Student: What is the target, and where does the binder sit?

Tutor: It is a DUF3168 domain-containing protein from Roseobacteraceae. The binder, a nanobody, faces two helices and an adjoining loop.

Student: The target sequence is: MEETLFQVLSPLGHPVVWGVFDEEQPYPQISLQQISGPGNHTLTGRGGIETARVQINVDAETYLDARDTAAQIALALEAIRNTGGIVRCYELNRRAAHSAADGDVIRRFSLDFKVRYRA

The starting nanobody, numbered sequentially along its chain, is: QVQLQESGGGLVQPGGSLRLSCAASGFTDSILAERWYRQAPGEEREFVAFIYVANGYANYADSVKGRFTISRDNGKNTLYLQMNSLKPEDTAVYFCVAFGYNGEKSWGQGTQVTVSS

Predicted complex (target, then binder):
């Protein structure tokens, strides 16, 4: 699941990481975090299809860059249809936030996705 | 494995048009997205455009927006770049790249585009 999500976002041309970047990277930046693990509410979910909730954060120098990059992410993930071990991704939430840093304000968009995948 | 072969390059006058093709063969069902890059002599490769195979989502570098159109014929596994209103600064070798769901990247050999009066 994690490797496929990384590869789906790679063609966008922005830095992508699971967790946090080890080195300084150009903006916009994309980071992924798994918020919740496998937790199925149906019998078919236990039949090899699992669900994860993944948060994707975009950090950028401007609001427009963060917003536009978030839109790109959503469109890229929408391209997944039962390939690479992922059945589909569903956008649950998209919200603007800011990640305050001393002296600078970094603009952030956060997206939550439900990821259905073959475990 | 995916193999890519570009074609359609050539010499064209400023203001002219060309259409580049990139035919994919091999394990083409593994292709997630494709990109056009270009590289002028002595420069780094420059992003031109991308397209996602399944939903047709495409985007462009600012330097080519409104002049270039990326498209894909999924039935033929062929990527296209329609280049209009060509300028001398578009002179470069143009490469197609396929991105696989498994993280594999496949590159074509490139096709030369020369815009000169």
């Amino acid at each position: 699941m994690e490797e496929t999500l990384f590869q789906v976002l790679s063609p966008l041309g922005h830095p992508v990481v699971w967790g946090v970047f080890d080195e300084e990277q150009p903006y916009p930046q994309i980071s992924l975090q798994q918020i919740s693990g496998p937790g199925n509410h149906t019998l078919t979910g236990r039949g090899g299809i699992e669900t994860a909730r993944v948060q994707i954060n975009v950090d950028a120098e401007t609001y427009l860059d963060a917003r536009d990059t978030a839109a790109q992410i959503a469109l890229a993930l929408e391209a997944i249809r039962n390939t690479g071990g992922i059945v589909r991704c569903y956008e649950l939430n998209r919200r603007a936030a800011h990640s305050a840093a001393d002296g600078d304000v970094i603009r952030r968009f956060s997206l939550d996705f439900k990821v259905r995948y073959r475990a | 494995q995916v193999q890519l072969q570009e074609s359609g390059g050539g010499l064209v006058q400023p203001g002219g048009s060309l259409r580049l093709s990139c035919a994919a063969s091999g394990f083409t069902d593994s292709i997630l997205a494709e990109r056009w890059y270009r590289q002028a002599p002595g420069e780094e490769r420059e992003f031109v455009a991308f397209i996602y195979v399944a939903n047709g989502y495409a985007n462009y570098a600012d330097s080519v927006k409104g002049r270039f159109t990326i498209s894909r014929d999924n039935g033929k596994n062929t990527l296209y770049l329609q280049m209009n209103s060509l300028k001398p600064e578009d002179t470069a070798v143009y490469f197609c790249v396929a991105f696989g769901y498994n993280g594999e990247k496949s590159w074509g050999q490139g096709t030369q585009v020369t815009v000169s009066s």

How should I read the results?

Tutor: All structures and outcomes are computed, with no experiment behind them. Each mutant is compared with the template, the best design so far.

Student: How does A54W in the binder's CDR2 compare with the template?

Tutor: It probably underperforms by far. A54 rests against target A79, whereas the mutant cannot be placed reliably. Tryptophan may be too bulky there.

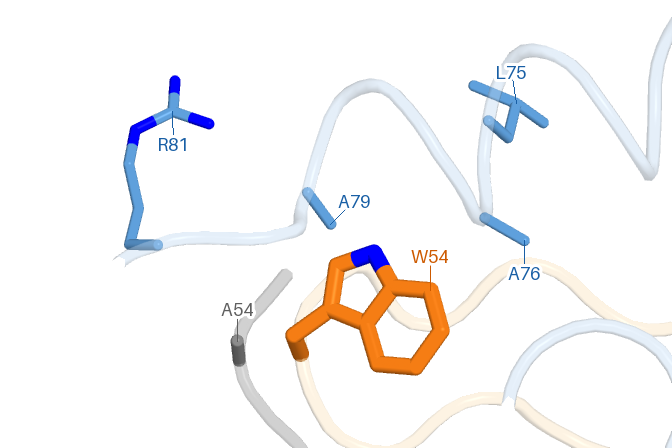
A54W near target A79 and R81, with the old side chain gray, the new one orange and target residues blue. Each close-up shows one of several predicted models, with close polar atoms joined by dashes; a bond that most other predictions lack is treated as absent in the text.

Student: Is the L32F, A54M, N59Y mutant predicted to bind better?

Tutor: No, predicted much worse, with no dependable pose. In the template, CDR1's L32 meets target V8 and P11, A54 meets A79, and CDR2's N59 grazes Q72. All three grow, so crowding is plausible, but none can be singled out.

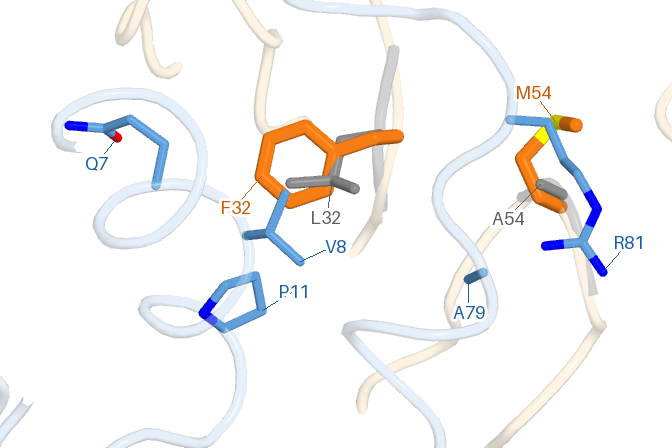
L32F and A54M near target V8, P11 and A79.

Student: Assume G100N is introduced in CDR3. Is binding predicted to drop?

Tutor: Yes, predicted to drop sharply, leaving the pose uncertain. G100 only brushes target Q7, which explains little. The loop may need a backbone shape that favors glycine.

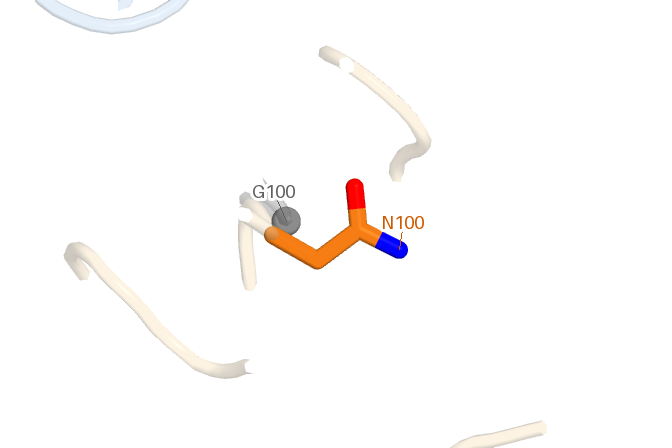
G100N laid onto the template's pose, with no target residue close enough to draw.

Student: How does R35W in CDR1 fare?

Tutor: It probably falls far behind. R35 hydrogen-bonds to the backbone of target P11 and L12, and the mutant has no clear placement. A rigid indole presumably cannot reach that backbone as flexible arginine does.

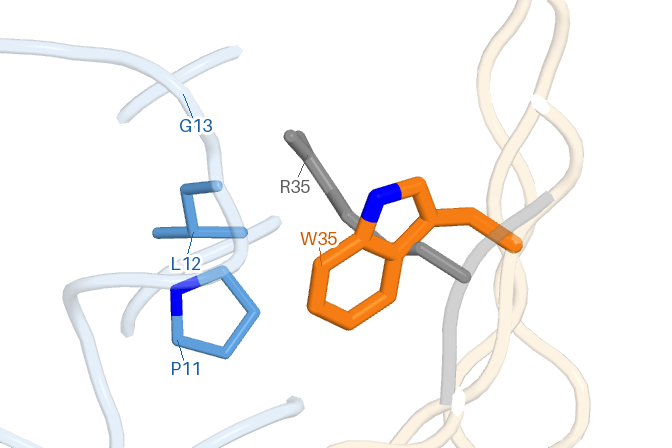
R35W near target P11, L12 and G13.

Student: Does F50W, A54V, F99L make a better binder?

Tutor: No, a far worse one is predicted, without a trustworthy pose. CDR2's F50 lies against target L12, A54 against A79, and CDR3's F99 against P11. These nonpolar contacts are all reshaped together, so the cause is unclear.

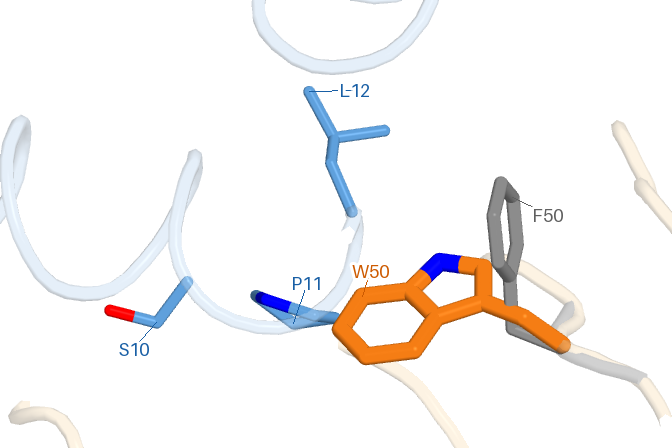
F50W laid onto the template's pose, near target P11 and L12.

Student: With Y52N in CDR2, would binding fall?

Tutor: Yes, it is expected to fall steeply, and no convincing pose emerges. Y52 hydrogen-bonds to the target's V8 backbone and contacts P11, L12, A76 and A79. Asparagine is probably too short to bridge both helices.

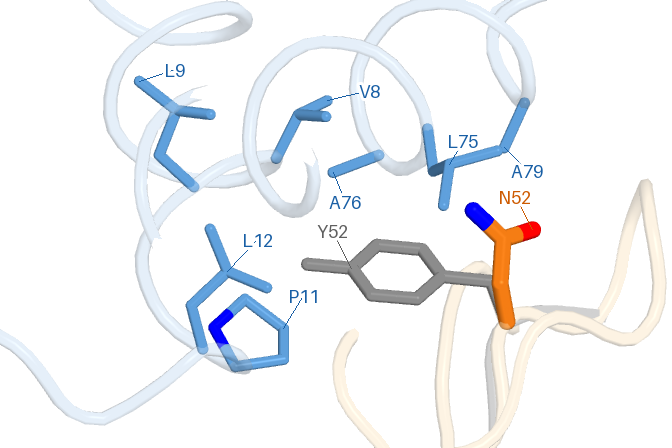
Y52N laid onto the template's pose, near target V8, L12, A76 and A79.

Student: How does L32I compare?

Tutor: It probably outperforms the template, and takes its place. L32 contacts target V8 and P11, while I32 contacts Q7 and V8. Meanwhile, CDR3's Y101 trades target V8 for G84. Branching nearer the backbone may fit this helix better.

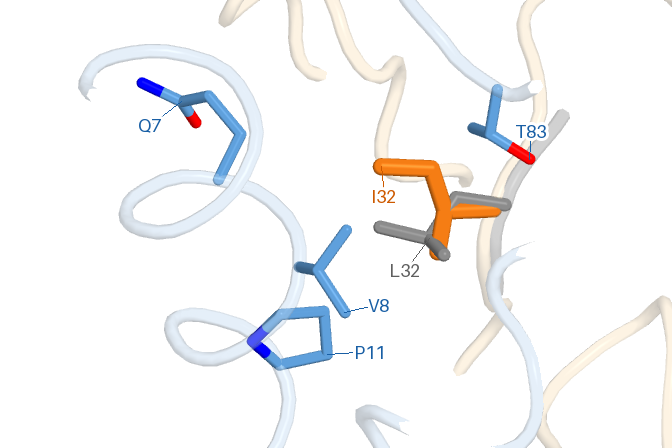
L32I near target Q7, V8 and P11.

Student: Is R35F predicted to be better?

Tutor: No, predicted much worse, with its placement unresolved. Phenylalanine's side chain cannot replace arginine's hydrogen bonds to the target's P11 and L12 backbone, which likely matters.

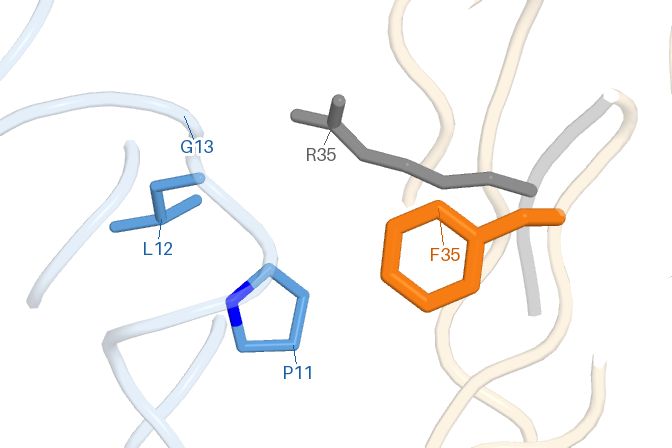
R35F near target P11, L12 and G13.

Student: Suppose we take Y52F. Does binding drop?

Tutor: Yes, a large drop is predicted, and the pose becomes unreliable. The ring remains, but the hydroxyl is gone, suggesting that the hydrogen bond to the target's V8 backbone helps anchor the binder.

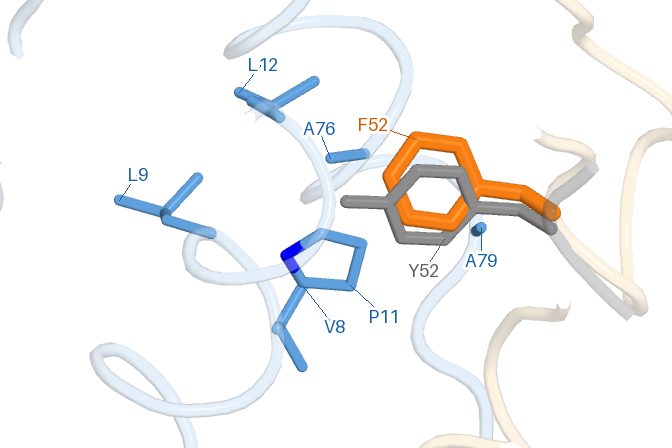
Y52F near target V8, L12, A76 and A79.

Student: How does F50K measure up?

Tutor: It probably does far worse, and has no settled pose. F50 covers target L12, where lysine's charge may be costly to bury.

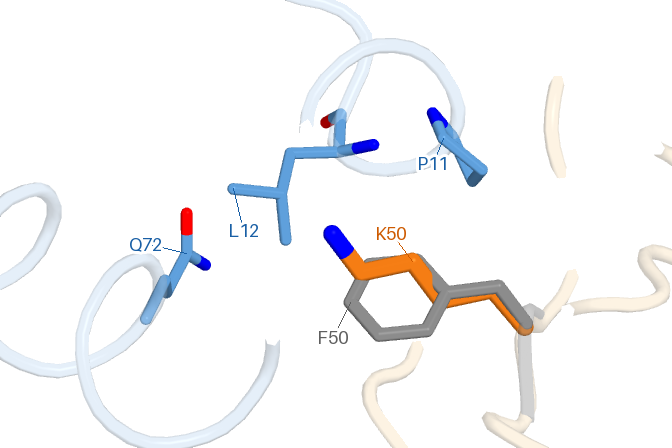
F50K laid onto the template's pose, near target P11, L12 and Q72.

Student: Is Y52K an improvement?

Tutor: No, it is predicted much worse and cannot be positioned with confidence. Lysine can donate hydrogen bonds, but it swaps a flat ring for a charged chain among target V8, L12, A76 and A79. The site seems to need ring and hydroxyl together.

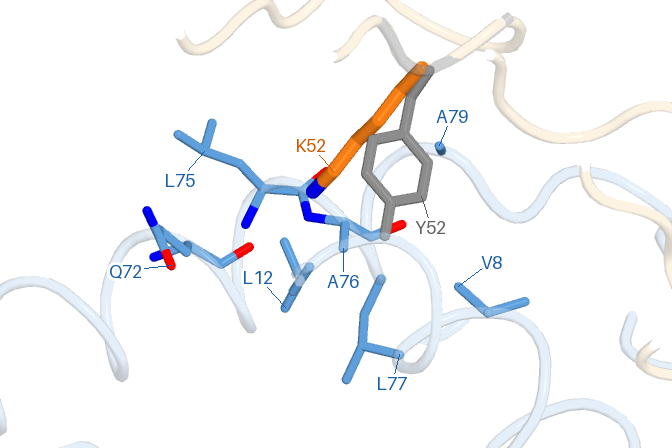
Y52K laid onto the template's pose, near target V8, L12, A76 and A79.

Student: Assume A54G. Is binding predicted to drop?

Tutor: No, it is predicted to rise, so this becomes the template, keeping I32. Alanine presses on target A79, while glycine only skims it. Less contact hardly explains a gain, but glycine may relieve crowding or ease the CDR2 turn.

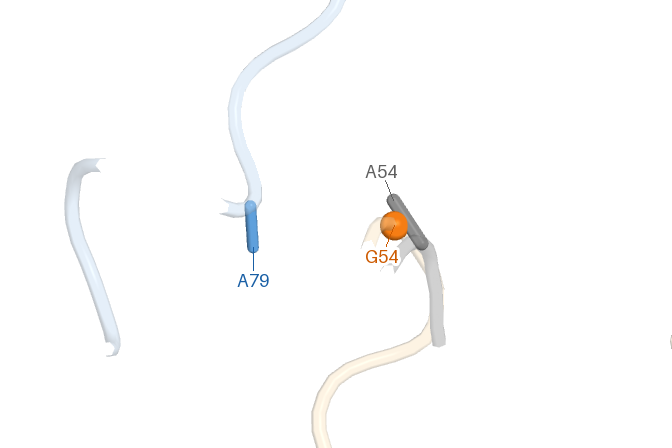
A54G near target A79.

Student: How does I32V, R35Q, F50L compare?

Tutor: It probably outperforms the template, and all three mutations carry forward. V32 keeps target V8 but gives up Q7. Q35 retains the hydrogen bond to the P11 backbone, though not to L12. L50 only grazes P11 and L12, where F50 leaned on L12. Smaller side chains may let the binder seat better, but no single mutation can take credit.

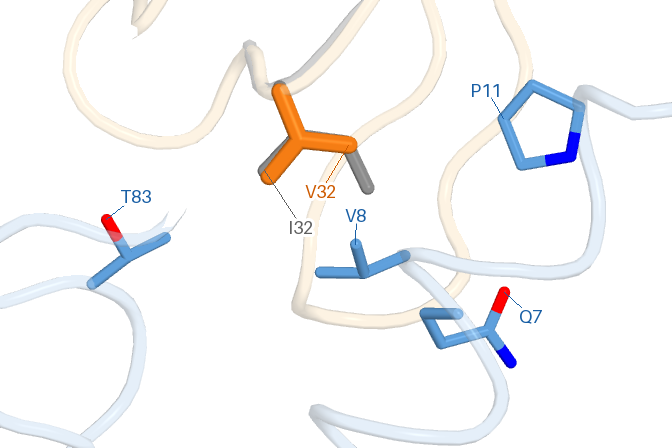
I32V near target Q7, V8 and P11.

Student: Is L50M, G54R, G103Y predicted to bind better?

Tutor: No, predicted far worse, with no credible pose. The template has only light contacts here: L50 with target P11 and L12, G54 with A79 and R81, and CDR3's G103 with Q7. Replacing the glycines could cause crowding, and arginine might repel R81, but these effects cannot be separated.

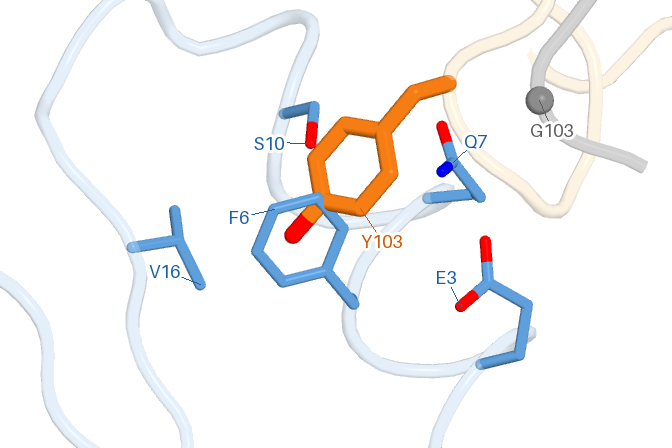
G103Y laid onto the template's pose, near target E3, F6 and Q7.

Student: If F99L comes alone, does binding fall?

Tutor: Yes, a steep fall is expected. Leucine still touches target P11, but binder A33 loses its contact with that proline, and Q35 loses its hydrogen bond to the backbone there. The aromatic ring may hold P11 in register with these neighbors.

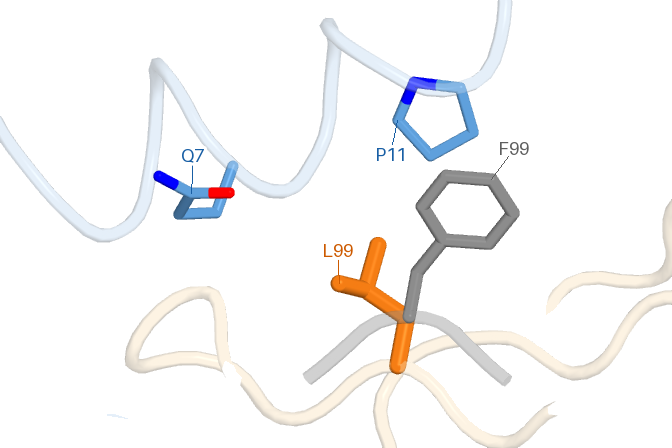
F99L near target Q7 and P11.

Student: How does Y52F do on this template?

Tutor: It probably underperforms by a wide margin again. This time there is a pose to inspect: F52 keeps target L12 and A76, but loses the V8 backbone hydrogen bond and its contacts with V8 and A79. The hydroxyl appears to position the whole ring.

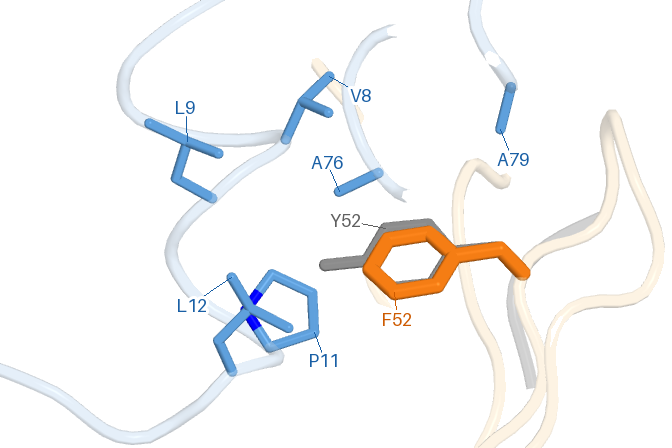
Y52F near target V8, L12, A76 and A79.

Student: Is Q35F, N55R, Y57Q the better binder?

Tutor: No, predicted much worse, and its placement is doubtful. In the template, Q35 hydrogen-bonds to the target's P11 backbone. In CDR2, N55 hydrogen-bonds to the L75 backbone and touches A79, while Y57 lies on Q72 and L75. Phenylalanine at 35 already fares badly alone, so the other mutations cannot be judged.

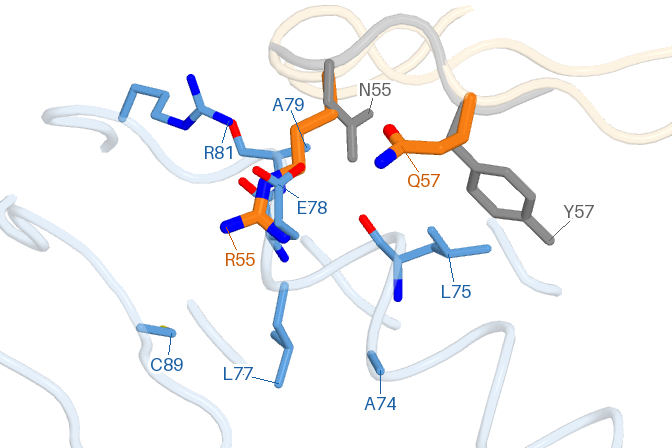
N55R and Y57Q laid onto the template's pose, near target L75, E78 and A79.

Student: Which design is best overall?

Tutor: The one carrying L32V, R35Q, F50L and A54G relative to the start. It is predicted to be far better than the starting nanobody, with a confidently modelled interface.

Its sequence is: QVQLQESGGGLVQPGGSLRLSCAASGFTDSIVAEQWYRQAPGEEREFVALIYVGNGYANYADSVKGRFTISRDNGKNTLYLQMNSLKPEDTAVYFCVAFGYNGEKSWGQGTQVTVSS

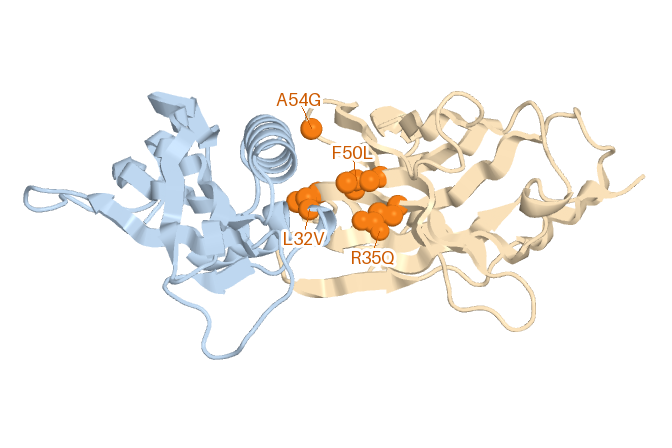
The final complex, with the target pale blue, the binder pale orange and side chains that differ from the start as orange spheres.

Student: So what does this target want from a binder?

Tutor: The predictions favor a compact, largely nonpolar surface secured by hydrogen bonds to the target's backbone. Binder position 52 wants tyrosine, bonding to V8 and spanning both helices. Position 35 suits a flexible donor, glutamine or arginine, reaching P11, with phenylalanine at 99 against that same proline. They also favor a small branched side chain at 32 beside V8, a nonpolar one at 50, and glycine at 54 and 100.

Binder A33 on P11, N55 and Y57 around L75, and Y101 on T83 and G84 complete the interface, though none is tested alone. The predictions argue against aromatics at 35, lysine at 50, bulk at 54, leucine at 99, and giving up either the ring or the hydroxyl of Y52.